# Side-chain replacements in a minibinder against the hemocytin VWFC domain

The target is the VWFC domain of *Bombyx mori* hemocytin.

Target sequence: VACRDGDKIYQEVQVWTTPDPCTNRTCRREDGQLSVGRTVEHCERQCRRGWTYSPPAADHCCGRCV

Starting binder sequence: SIHRKIGEAFLKKLGKAEPLLYKAFQKAVAAGDSKQIILYKQLIWSSNPKLFEEMRKEFAKEFEGMTENQMKNAILNMTVETLKLQNQ

Predicted starting complex, target first:
Amino acid sequence: VACRDGDKIYQEVQVWTTPDPCTNRTCRREDGQLSVGRTVEHCERQCRRGWTYSPPAADHCCGRCV
Amino acid sequence: SIHRKIGEAFLKKLGKAEPLLYKAFQKAVAAGDSKQIILYKQLIWSSNPKLFEEMRKEFAKEFEGMTENQMKNAILNMTVETLKLQNQ
């Protein structure tokens, strides 16, 4: 009744990070059974006219318009 | 305000569809845990594409001219602001 990810145990709807800052894991119930799923952050790179996309810091998935 | 109306409408839908996820998101916002808030925003949309379509349809005029990602971000930002007001 919990998710295992490596040596750690997670409860339903918990979310946690991975070494890839764009990919996170979650404990989800599918068809009555808990399993580890993943979510991927999608970045908006579209900036206003006159702004430049600044790439993300090492621990962030998405950059900023500056 | 329209922002509060949109945030409240989404909270009602989320609470009905995903009561555990709603509680976890509410807790993360109340704690001011910025990283958890970002993670739950992503989980909300990845798990509930039908809720997005409902919000798009219900508030189509307010979202005119926005991309899908812009609409998704706007809805959840208004939702977070609504949760913050409820925590006062």

All structures and binding changes described here are computational predictions, not laboratory measurements.

## Helices 2 and 3 against the target's strands

In our computational screen, L39A is predicted to strengthen binding. The starting binder has no reliable placement on the target, whereas the variant docks with A39, in helix 3, against target V15 and N24. Without earlier contacts to compare, the reason for the gain is unclear. This design becomes the baseline.

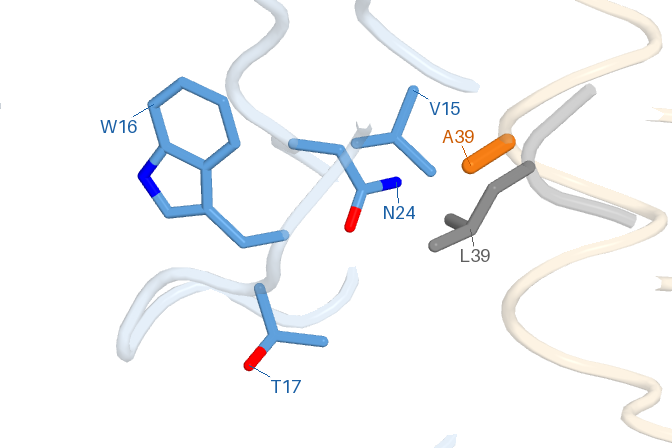
L39A near target V15, W16, T17 and N24, with the old side chain gray, the new one orange and target residues blue. Only one of the repeated predictions is pictured each time, with dashes for its possible hydrogen bonds; the description keeps to bonds found in a majority of the models.

Between the baseline and its L20K variant, neither is predicted to be the clearly better binder. In helix 2, L20 rests on target E12 and V13. Lysine keeps the V13 contact and forms a salt bridge with E12, but its charge lies near target R29, which may offset the attraction. The baseline stands.

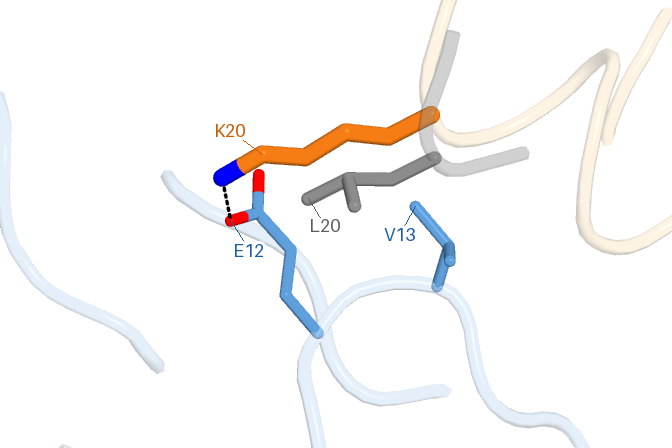
L20K beside target E12 and V13.

The replacements I2V+Q42K+L43K+S46V are predicted to destabilize the complex. In the baseline, binder Q42 meets target T39 and E41, L43 lies on target T26, S46 grazes target R28 and T39, and I2 has no steady contact. The variant cannot be placed reliably and is dropped. Added positive charge near target R28 may be unfavorable, although no replacement is isolated.

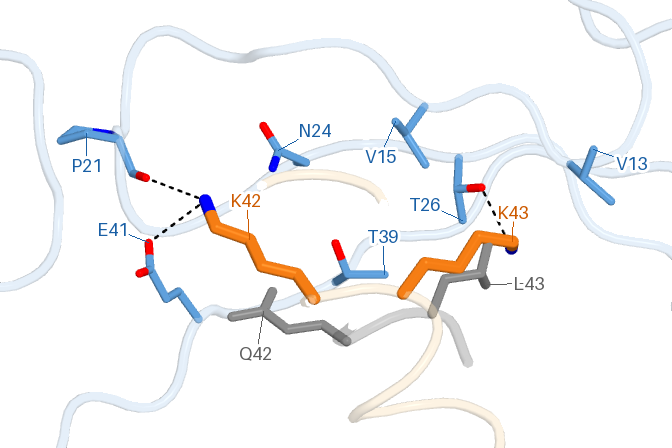
L43K and Q42K near target V15, N24, T26, T39 and E41.

The L20M+A24W+K35H+S46D design is modelled to bind less tightly than the baseline. It alters the binder's contacts with target E12 and V13, and removes K35, which hydrogen-bonds to the backbone of target D59. Tryptophan might crowd V13, which binder A24 only brushes, but no dependable complex emerges to show this. The design is set aside.

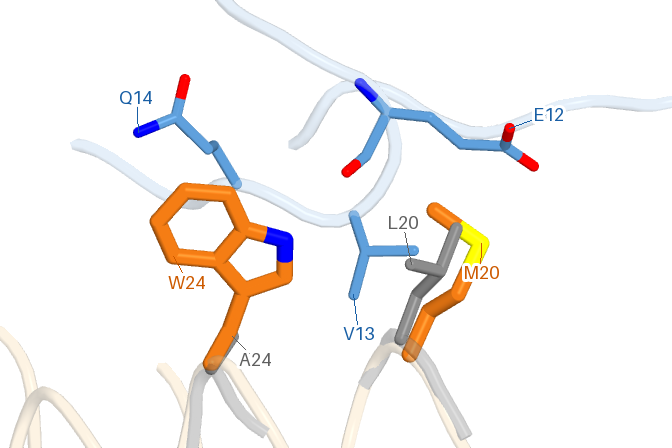
L20M and A24W beside target E12, V13 and Q14.

The A17E+L20K+L43F+N48H design keeps roughly the baseline's predicted affinity. Binder F43 extends beyond target T26 to V13, V15 and R28, while binder K20 pairs with target E12. Positions 17 and 48 have no steady contact before or after. The broader coverage brings no net gain, and the baseline is retained.

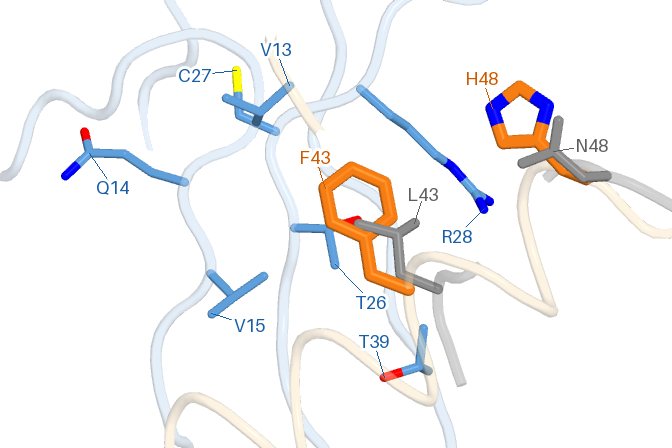
L43F and N48H, shown with target V13, V15, T26 and R28.

With L20K+N69H, predicted binding is essentially unaffected. Binder K20 again lies near both E12 and R29 of the target. In helix 5, H69 just reaches target H42, where asparagine had no lasting contact, while binder L21 loses its contact with target V13. The baseline still carries only L39A.

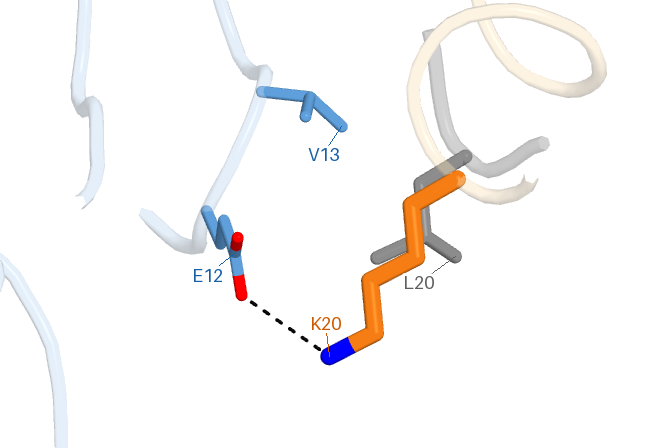
L20K with target E12 and V13.

## Helix 3 beside target E41

The screen predicts that I38Y+A39L leaves binding about the same. Binder Y38 keeps isoleucine's contact with target E41 and adds a hydrogen bond, while L39 covers target W16 and T17 as well as V15 and N24. Losses elsewhere, including the bond from binder K35 to target D59, may cancel these additions. Leucine can therefore fit at position 39 in this setting, but the design is not adopted.

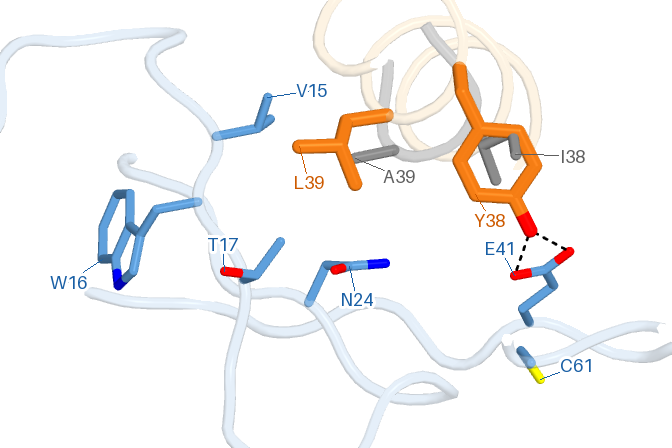
A39L and I38Y near target V15, W16, T17, N24 and E41.

Of the baseline and the I38R variant, neither has a clear predicted advantage. Arginine turns the contact with target E41 into a salt bridge, and binder Q42 and W45 engage target H42. Meanwhile, contacts with target D59, N24 and T39 are lost, suggesting a trade of one set of interactions for another. The baseline keeps I38.

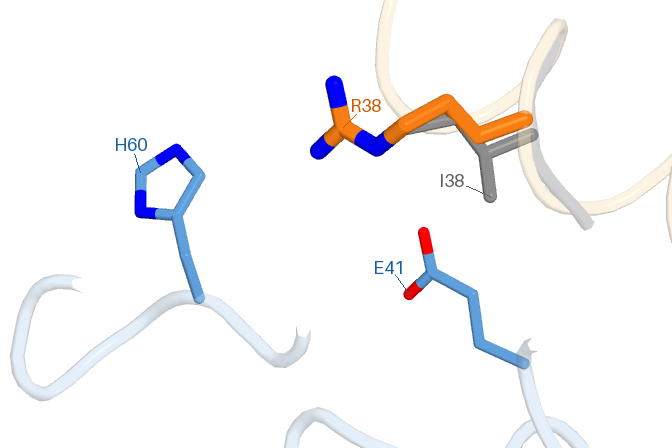
I38R with target E41 and H60.

## Helix 2 beside target E12 and V13

The computed effect of E18D+L20A is to destabilize the complex. Binder E18 is a loop residue without steady target contact, whereas L20 covers target E12 and V13. Alanine may be too short to do the same, though a contribution from E18D cannot be excluded. The design has no well-defined docking and is discarded.

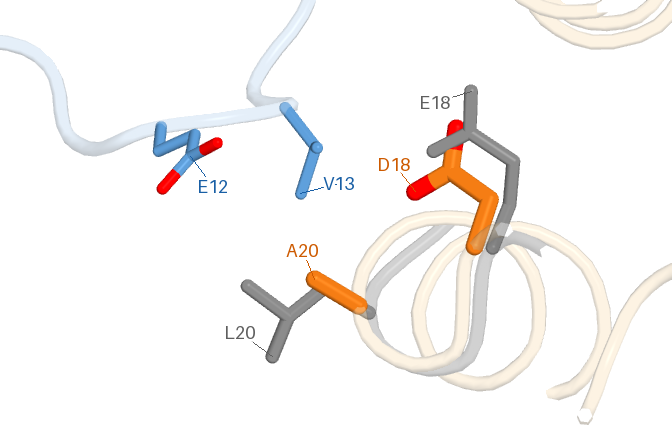
L20A and E18D, shown with target E12 and V13.

The A24M design is expected to bind about as tightly as the baseline. Binder A24 only skims target V13, and with methionine the binder's placement becomes uncertain. The similar outcome is thus weak evidence that a longer side chain fits here. Alanine stays.

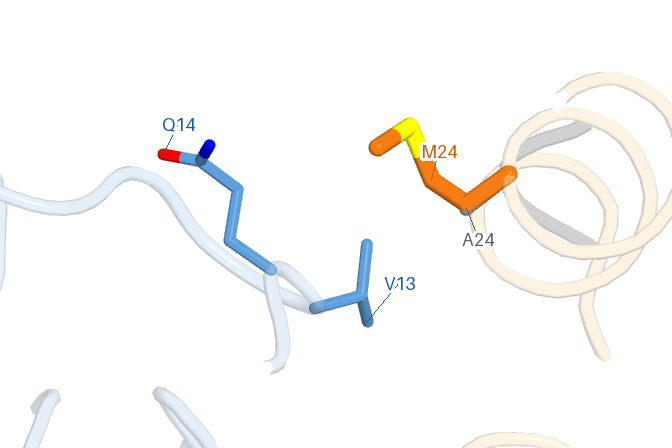
A24M beside target V13 and Q14.

## The helix 3 face and neighboring helix 5

The L20K+A39L+Q42T+N69H design gains substantially in predicted affinity. Binder L39 spans target V15, W16, T17 and N24, and T42 adds target V40 to glutamine's contacts with T39 and E41. On the flanks, binder K20 forms its salt bridge with target E12, and H69 settles against target H42 and E44.

Compact, branched threonine may let helix 3 sit closely on the strand while leucine fills the adjacent patch. Only Q42T is new, since the other replacements appeared in neutral designs, but it is not tested alone and the gain belongs to the combination. This design becomes the baseline.

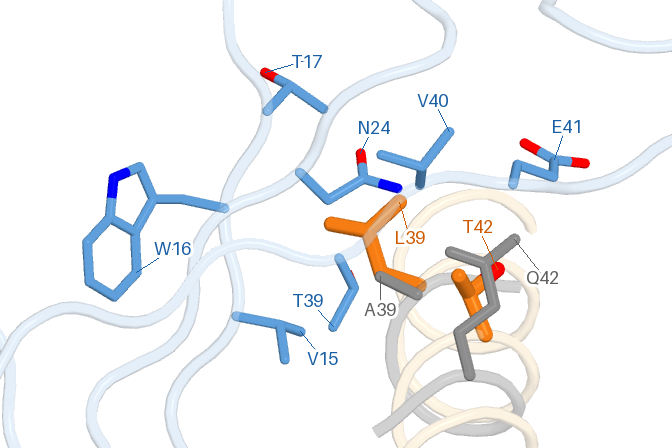
A39L and Q42T near target V15, W16, T17, N24, T39, V40 and E41.

In the screen, L21V+L43Q+W45Y+Q70R is predicted to weaken binding greatly. Binder L43 lies across target V15, T26 and T39, whereas L21, W45 and Q70 make only glancing contact with target V13, H42 and E44, respectively. A polar amide in place of L43 is a plausible cause, but it is not isolated and the variant docks unreliably. The baseline is kept.

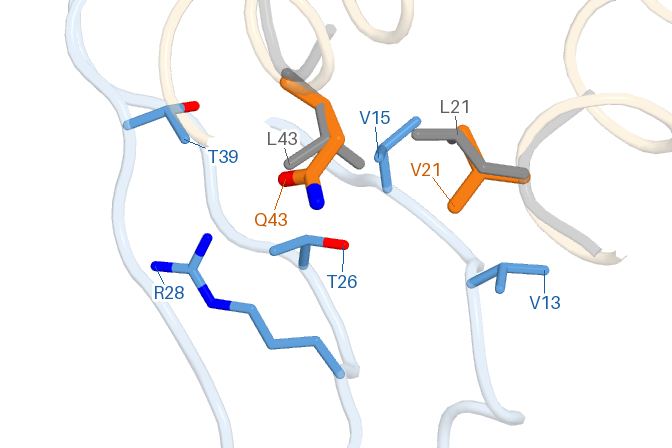
L43Q and L21V near target V13, V15, T26, R28 and T39.

Between the baseline and the I38N variant, the baseline is predicted to be by far the better binder. Binder I38 merely brushes target E41, so its contacts do not explain why the variant loses a defined placement. Asparagine is short, polar and poorly suited to helices, and may support helix 3 less well than isoleucine or the larger tyrosine and arginine tolerated earlier. I38 is retained.

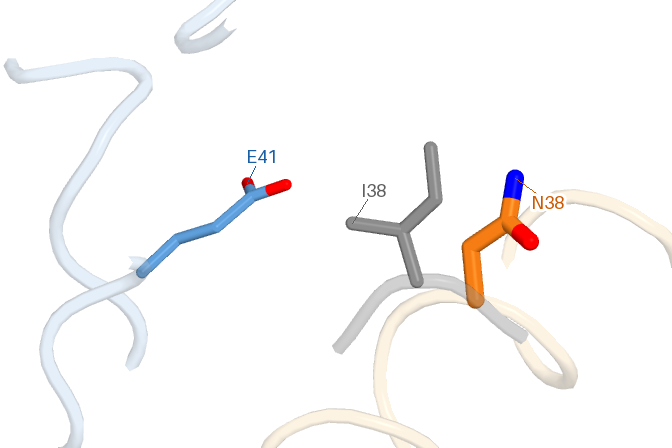
I38N beside target E41.

Together, Q36F+T42R+S46E+H69Y are predicted to destabilize the complex severely. Phenylalanine cannot reproduce the side-chain hydrogen bonding of binder Q36, which engages the backbone of target V15. Arginine may be too bulky where binder T42 meets target T39, V40 and E41. The other replacements alter residues near target T39, H42 and E44, and without a credible complex the causes cannot be separated. None is carried forward.

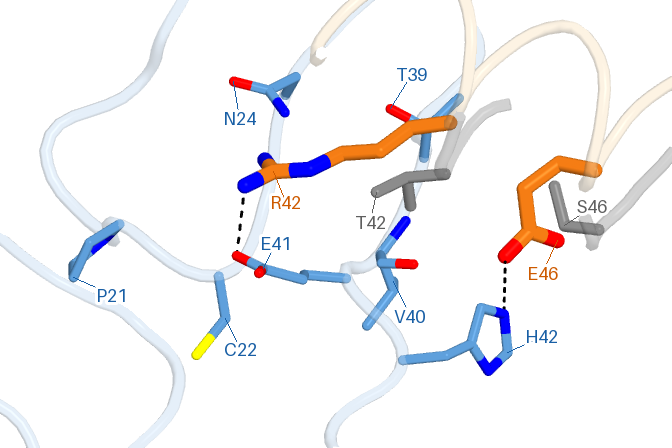
T42R and S46E near target N24, T39, V40, E41 and H42.

The L21V+K35N+L39T+Y40W design is modelled to bind far less tightly than the baseline. In that baseline, binder K35 touches target T17 and bonds to the D59 backbone, while binder Y40 lies on target V13 and V15 and bonds to the V13 backbone. Tryptophan lacks tyrosine's hydroxyl, and threonine offers less nonpolar surface than L39 to target V15 and W16. Any of these changes could contribute, and the design, which has no settled placement, is dropped.

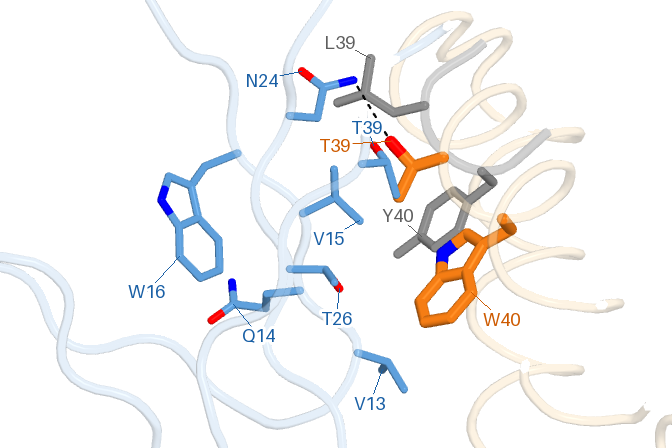
L39T and Y40W near target V13, V15, W16 and N24.

The H69N+A74K design gains slightly in predicted affinity. Restoring asparagine gives up histidine's contacts with target H42 and E44, and position 74, also in helix 5, has no steady contact as either residue. The contacts do not explain this small gain. Both replacements are kept.

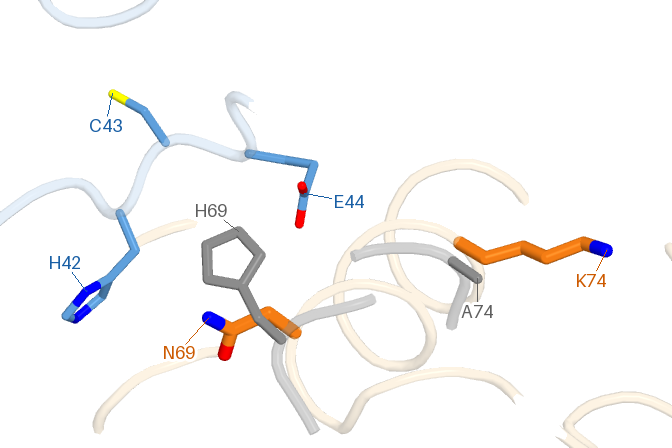
H69N and A74K, shown with target H42, C43 and E44.

## The interface as a whole

This last design is the best overall and is predicted to bind far better than the starting binder, with moderate confidence in the modelled interface. Positions 39 and 69 have returned to their original residues, leaving a net change of L20K+Q42T+A74K.

Final binder sequence: SIHRKIGEAFLKKLGKAEPKLYKAFQKAVAAGDSKQIILYKTLIWSSNPKLFEEMRKEFAKEFEGMTENQMKNKILNMTVETLKLQNQ

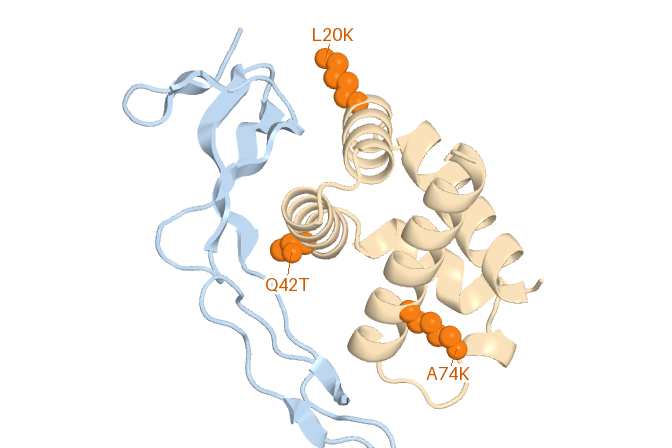
The final complex, with the target pale blue, the binder pale orange and the side chains that differ from the start as orange spheres.

The predictions favor a binder whose helix 3 lies along the target's strands. Nonpolar L39 covers target V15, W16, T17 and N24, L43 rests on target T26, and compact T42 fits against target T39, V40 and E41. Binder Q36 and Y40 supply hydrogen bonds to the target backbone at V15 and V13, respectively. At the edges, the long K35 side chain reaches target T17, aromatic W45 meets target H42, and K20 of helix 2 pairs with target E12.

The predictions most directly disfavor asparagine at binder position 38. From combined replacements, they also argue against alanine at 20, long basic residues at 42, polar residues at 39 or 43, and disturbing the backbone hydrogen bonds from 36 and 40. An added salt bridge to target E12 or E41 brings no predicted gain alone, so close fit along helix 3 appears to matter more than extra charge pairs.